# Fitting a minibinder to a charged and aromatic surface

How do you grip a surface where flexible, positively charged side chains surround a patch of aromatic rings? Charged groups are costly to pull out of water, rings need a close fit, and most of this site is built from loops. That is the problem our target, a DUF4326 domain-containing protein, poses for an 85-residue helical minibinder.

Here is the target: MSSTEPRLLNARKVGRPNGPVYIGRPSEWGNPFEAGRDGTRDEVIDKFEVWFRSDPGRVARAKRLLKGKDLLCWCAPKRCHGEVLLRIANEE

And here is the starting binder: SLEAFFNLMERFAEAADKHMKSFTAIYNKYAKKAKYPAEAAKNAVKEIMGTFLGVDASKVSDASISEMADFLMDEIEDYEKKLNQ

Backbone model:
């Protein structure tokens, strides 16, 4: 496991160490779409990506604050919006 | 505060490890009336916070309750898979 490649970590397994940024609700990085109400698990993650990318300021902020950092959630390794954030923050 | 939420979520997760039969039963009670799973899960979280954690749900933000509800639905899914093996 490379220390230079950012990862999505589960708070239940690692707690809240220094460094990783928590990206679940109620943080600013939380998914505003709710599973069940707004679609299936996969659908609300897809909605999150479309919504997130629709605002260039939001994308720029994610790159500035999250690039190169591990992200912290409660759901990994189950798919969640943290995978979208990890990609957006670290892509060119 | 995010620190207060993290402490609450850790307590919720620890209670889930010990009480999933009860948590699932509470969820299923609400699921009979709910229009969709998230509605049932939010109500279950509110009841669980009072019953198992002594926390007044009216003092917890909707965003925090929604996060806990997603966690609960994942835990129920995993628990039910184990029961069906």

Every structure and binding effect we discuss is computed, not measured. We compare each mutant with the baseline, meaning the best design so far.

## Helix 3 and the aromatic patch

We begin with E67D. The binder's Glu67, on helix 3, rests against the target's Gly24 and Arg25, pairing with the arginine's charge and hydrogen bonding to its backbone. The E67D variant shows far poorer predicted binding. Yet aspartate keeps those interactions and adds a hydrogen bond to the target's Tyr22. Elsewhere, binder Leu2 leaves target Ser27. A shorter side chain may strain the fit, but the contacts don't explain so large a loss.

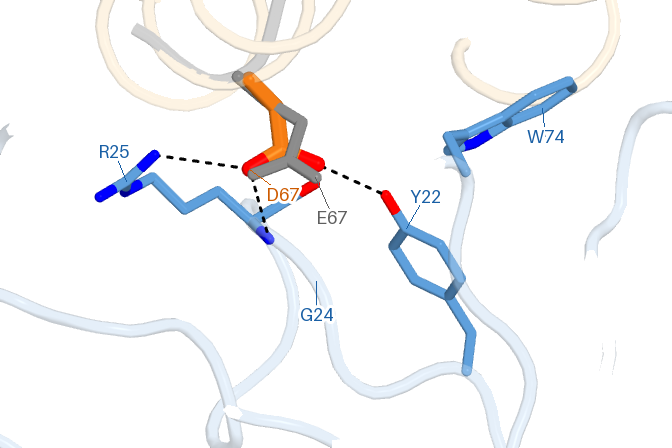
E67D, with the old side chain in gray, the new one in orange, and target residues Tyr22, Gly24, Arg25 and Trp74 in blue. The close-ups each come from a single predicted structure, whose polar contacts are dashed; the text follows the consensus of the predictions, so the two can differ.

Now take F6Y+K42W. Phe6, on helix 1, nestles among the target's Arg16, Tyr22, Leu72 and Trp74. Lys42, on helix 2, forms a salt bridge with target Glu34, close to the like charge of Arg37. The binder with this pair is predicted to underperform the baseline badly. It cannot be placed reliably on the target, so we have no new contacts to read and cannot divide the blame.

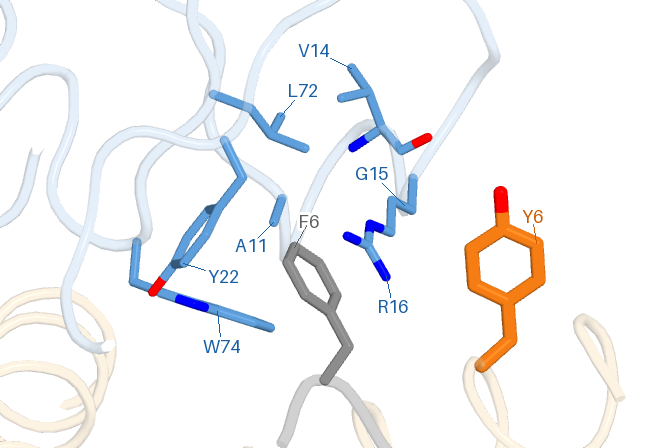
F6Y laid onto the earlier design's pose, with target residues including Arg16, Tyr22, Leu72 and Trp74.

## Along helix 1

Near the binder's amino terminus, L2M replaces a leucine lying against the target's Tyr22, Pro26 and Ser27. L2M makes predicted binding stronger, and it joins the baseline. Methionine keeps those neighbors and also reaches target Arg16. Its longer, unbranched chain probably follows this surface more easily.

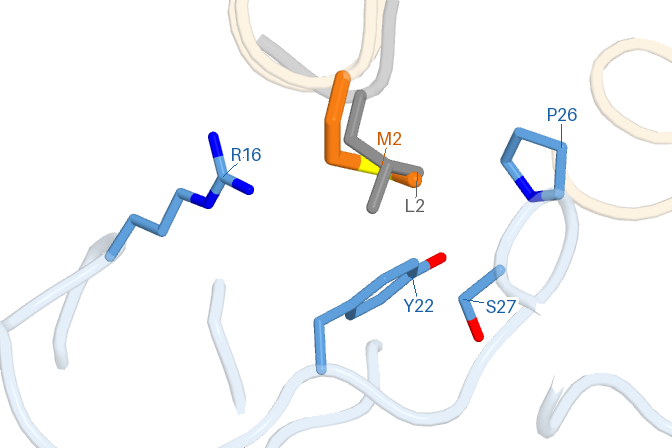
L2M beside the target's Arg16, Tyr22, Pro26 and Ser27.

One turn along, F5Y adds a hydroxyl to a ring that touches the target's Tyr22 and Pro26. This mutant shows essentially unchanged binding in the predictions, so Phe5 stays. Tyrosine hydrogen bonds to target Tyr22, Trp74 and the Arg25 backbone, while the binder's Met2 and Ala13 lose some packing. The new bonds may only repay that loss and the cost of shedding water.

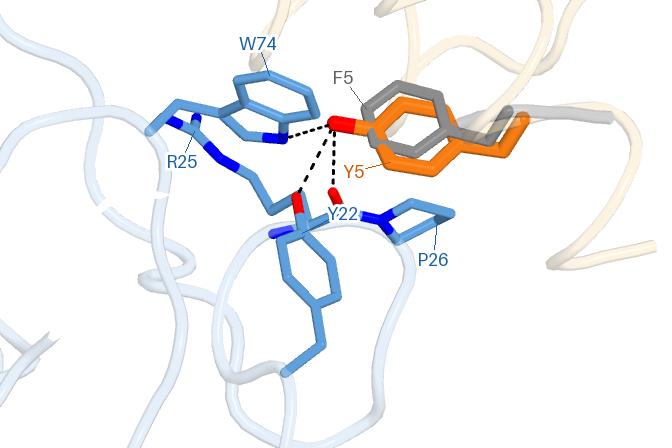
F5Y with the target's Tyr22, Arg25, Pro26 and Trp74.

Next comes E10F+A13G. Glu10 only grazes the target's Gly15 and Trp74, while Ala13 meets target Arg12 through packing and a backbone hydrogen bond. The binder with both edits is predicted to outbind the baseline, and we carry both forward. Phe10 covers target Ala11, Gly15 and Trp74, and binder Phe5 now reaches that tryptophan too. Gly13 hardly meets Arg12, which also loses its salt bridge to binder Glu75. Extra nonpolar burial plausibly outweighs these losses, though neither edit is tested alone.

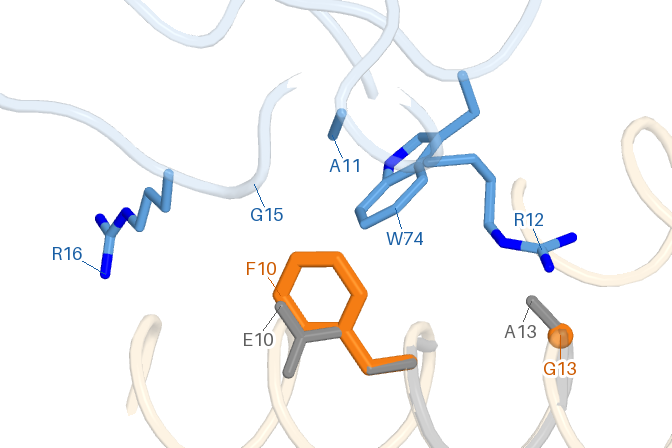
E10F+A13G near the target's Ala11, Arg12, Gly15, Arg16 and Trp74.

## Around the target's Pro26 and Trp74

On helix 3, A63V enlarges an alanine that sits against the target's Pro26. The edit makes modelled binding little different, and we keep alanine. Valine adds contact with target Arg25, but binder Ser66 lets go of Arg25 and Glu34, and binder Phe5 leaves Trp74. The gains and losses seem to cancel.

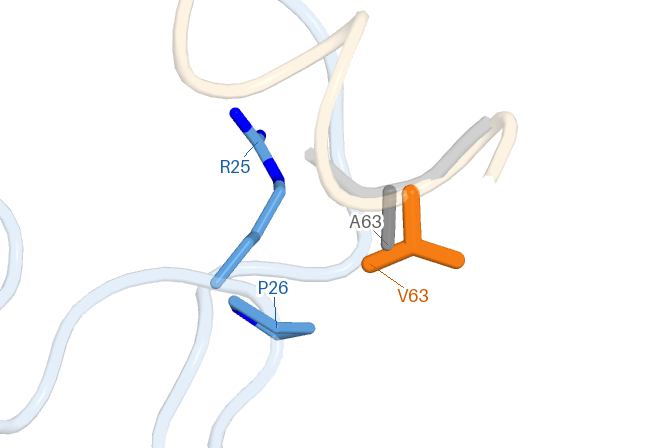
A63V next to the target's Arg25 and Pro26.

With F5T+F6L, we remove two binder rings together. Phe5 lies against the target's Tyr22, Arg25, Pro26 and Trp74, and Phe6 against its Arg16, Tyr22, Leu72 and Trp74. This variant shows poorer predicted binding. Threonine retains only Pro26, and leucine no longer reaches Leu72. The smaller side chains probably leave the patch underfilled, a loss that new polar contacts to target Arg12 and Arg16 do not make up.

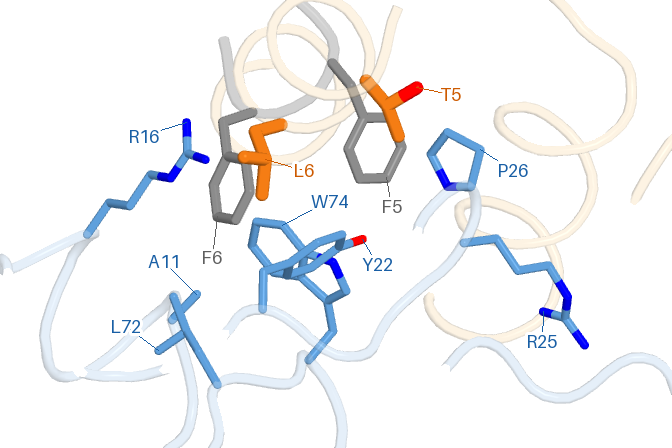
F5T+F6L among target residues including Tyr22, Pro26, Leu72 and Trp74.

Consider M2I+F6Y. In this baseline, Met2 touches the target's Tyr22, Pro26 and Ser27, while Phe6 occupies its usual place beside target Leu72. The binder with these edits is expected to underperform the baseline. Ile2 loses Tyr22, as does binder Phe5, and Tyr6 trades Leu72 for target Ala11. A hydroxyl may be unwelcome in that nonpolar corner. This would fit both mutants containing F6Y, but each carries another edit.

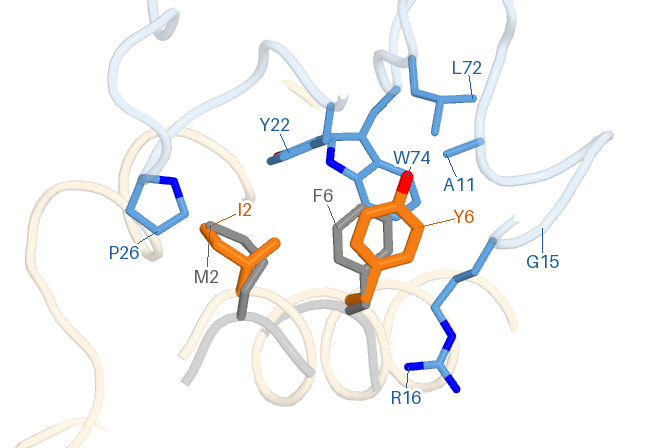
M2I+F6Y with target residues including Ala11, Tyr22, Pro26 and Leu72.

E67I removes the charge from the glutamate that pairs with target Arg25 and now lies against both Gly24 and Trp74. It leaves computed binding about the same, so Glu67 stays. Isoleucine gives up the salt bridge and hydrogen bond but still touches Arg25 and Trp74, while binder Ala38 gains a backbone hydrogen bond to target Gly36. Set beside the aspartate result, this suggests that nonpolar packing can stand in for charge here.

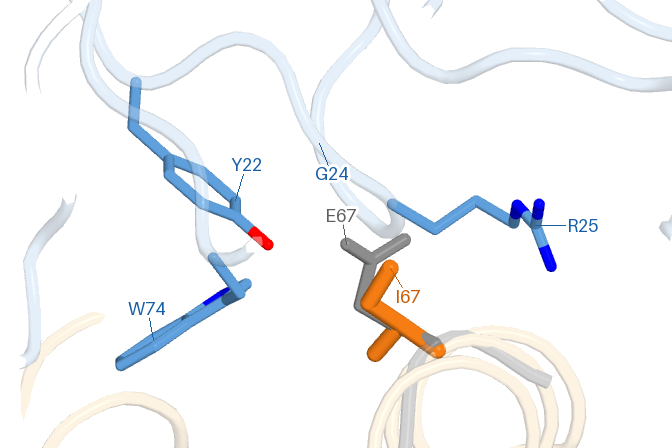
E67I beside the target's Tyr22, Gly24, Arg25 and Trp74.

A63M puts a long, flexible side chain where alanine meets the target's Pro26. The A63M variant shows far poorer predicted binding, and no trustworthy bound arrangement emerges. Since valine is tolerated, we might infer a space with room for a small branch but too little for methionine.

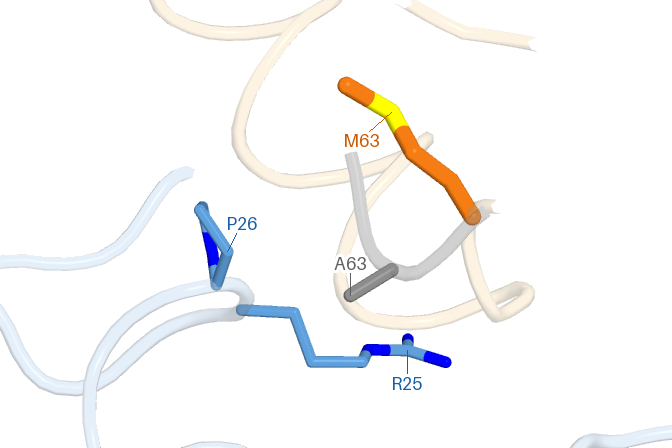
A63M laid onto the earlier design's pose, beside the target's Arg25 and Pro26.

## Facing the target's Arg16

E3K reverses the charge of a binder glutamate that only brushes the target's Arg16. The binder with E3K roughly matches the baseline in predicted binding, and the edit is not kept. Lysine makes equally little contact. Presumably this position is exposed enough for like charges to avoid each other.

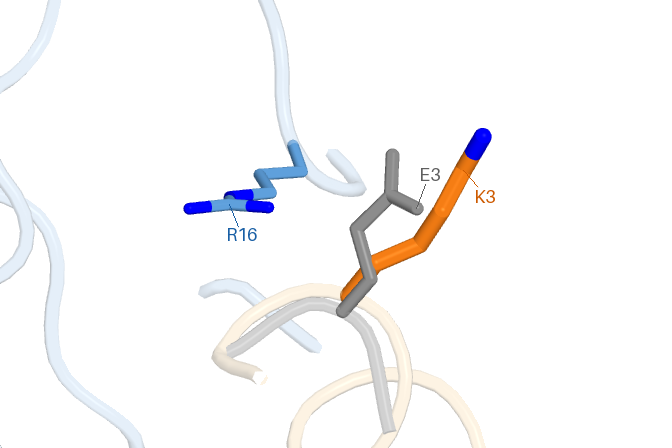
E3K near the target's Arg16.

F6D+S64D introduces two acids. One replaces the ring among target Arg16, Tyr22, Leu72 and Trp74, and the other a serine that skims target Pro26. Together they make predicted binding much weaker. Asp6 forms a salt bridge with Arg16 but loses Tyr22 and Leu72, and the binder's Phe5 and Phe10 lose packing too. Asp64 remains peripheral. The likely cost is a charge where a buried ring belongs, although the edits are not separated.

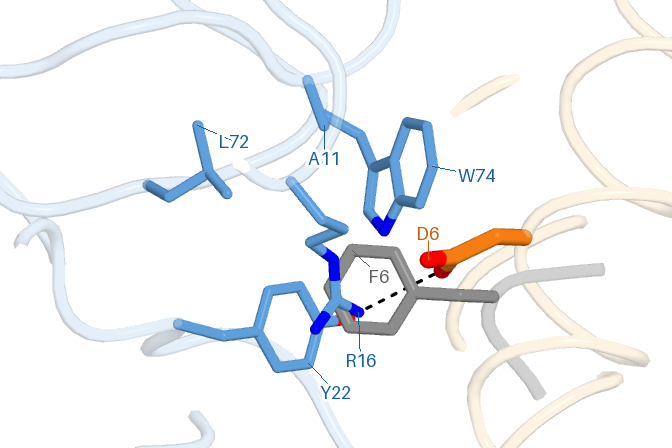
F6D among the target's Ala11, Arg16, Tyr22, Leu72 and Trp74.

## The target's Arg25 loop and its neighbors

S66A removes the hydroxyl from a serine that leans on the target's Arg25 and hydrogen bonds to its Glu34. This mutant shows better predicted binding and becomes the baseline. Alanine scarcely touches either residue, but binder Ala38 settles against target Gly36 and Arg37, with a backbone-to-backbone hydrogen bond to Gly36. Alanine may steady helix 3 or allow closer seating. The Gly36 bond also appears with E67I without a net gain, so it may be only part of the explanation.

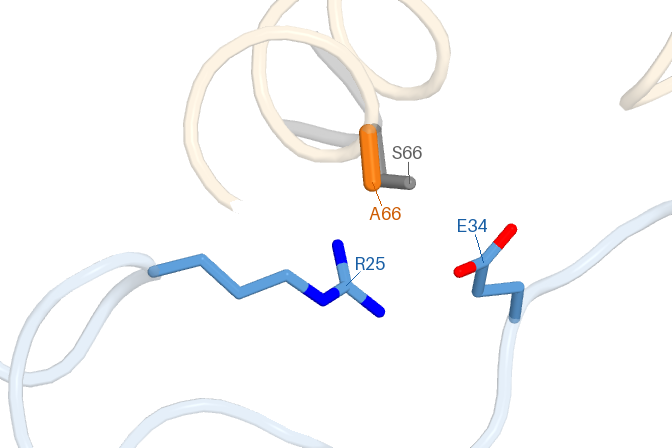
S66A with the target's Arg25 and Glu34.

In M2D+M73I, we exchange two methionines. Met2 spans the target's Arg16, Tyr22, Pro26 and Ser27, whereas Met73 hardly reaches target Ala35. The binder with this pair is predicted to fall far short of the baseline. Asp2 merely grazes Arg16, Ile73 makes no lasting contact, and binder Phe5 slips off target Arg25 and Trp74. Lost packing at position 2 seems the likelier cause, though Ile73 could also disturb the binder's own helix.

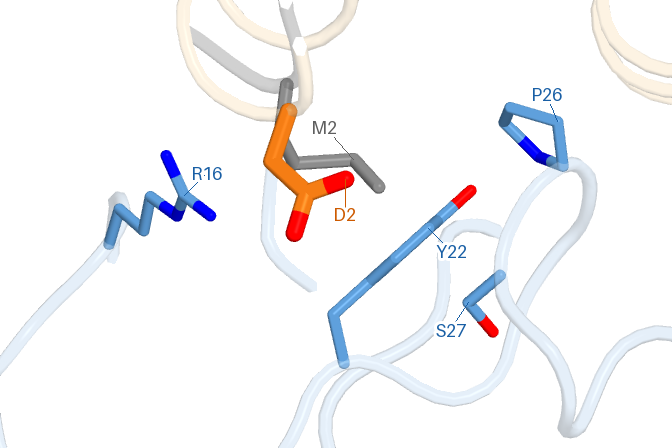
M2D beside the target's Arg16, Tyr22, Pro26 and Ser27.

We meet E67D again on the current baseline, where glutamate bonds to target Arg25 and rests on Gly24 and Trp74. E67D makes computed binding far weaker here too. Aspartate keeps the Arg25 interactions and hydrogen bonds to target Tyr22, but loses Gly24 and Trp74. Since isoleucine holds Trp74 and is tolerated, aspartate may simply offer too little hydrocarbon surface.

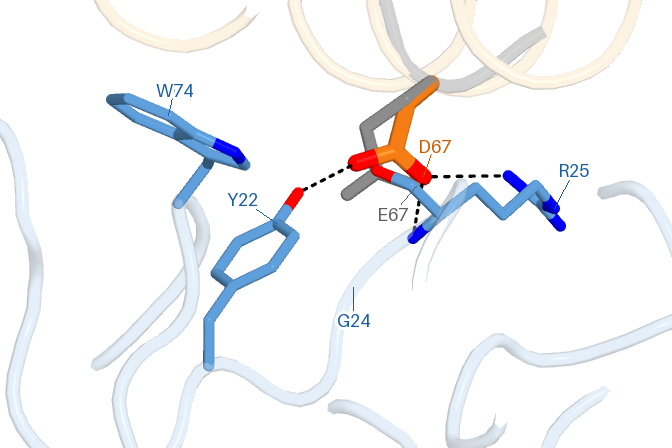
E67D with the target's Tyr22, Gly24, Arg25 and Trp74.

E3D+F5E shortens the glutamate at the fringe of target Arg16 and replaces the ring lying on target Tyr22, Arg25, Pro26 and Trp74. The variant shows poorer predicted binding. Asp3 gains a salt bridge with Arg16, but Glu5 only skims Pro26. Binder Met2 also loses Arg16, and binder Glu77 loses its bridges to target Arg41 and Lys78. As with the threonine mutant, the missing ring is a plausible cause, though not an isolated one.

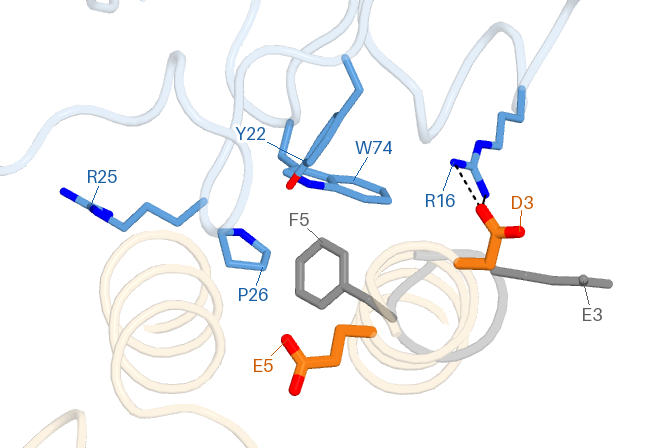
E3D+F5E near the target's Arg16, Tyr22, Arg25, Pro26 and Trp74.

## The whole interface

The best design in the series carries L2M+E10F+A13G+S66A. It is predicted to bind far better than the start, and its interface is modelled with confidence.

Its sequence is: SMEAFFNLMFRFGEAADKHMKSFTAIYNKYAKKAKYPAEAAKNAVKEIMGTFLGVDASKVSDASIAEMADFLMDEIEDYEKKLNQ

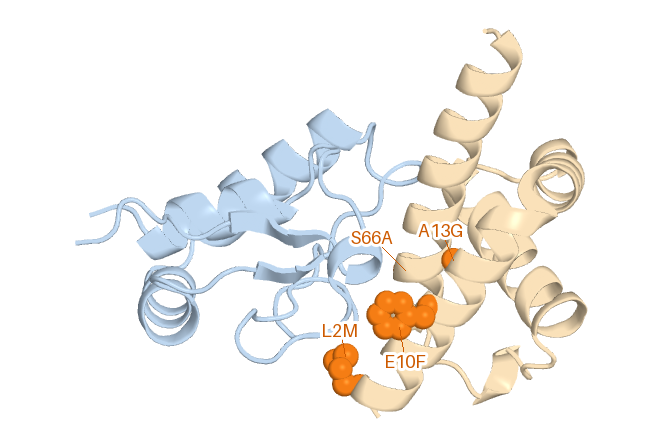
The final complex, with the target in pale blue, the binder in pale orange, and side chains that differ from the start as orange spheres.

So what does this target want? The predictions favor a broad nonpolar face on helix 1, with methionine at position 2 and aromatic rings at 5, 6 and 10. Together with binder Met9, these cover the target's Tyr22, Pro26, Leu72 and Trp74. Position 5 accepts tyrosine, while every mutant replacing Phe6 fares worse, always alongside a second edit. Phe10 earns its place in company with Gly13.

On helix 3, the predictions favor a small residue at 63, alanine at 66, and glutamate or isoleucine at 67. Around this core, the binder's Asp17, Asp70, Asp74, Glu77 and Asp78 complement the target's Arg12, Arg25, Arg41 and Lys78, although no edit tests those acids directly.

They disfavor acids or much smaller side chains on the nonpolar face, methionine at 63, and aspartate at 67. Above all, they caution against giving up close packing on the aromatic patch for an extra hydrogen bond or salt bridge.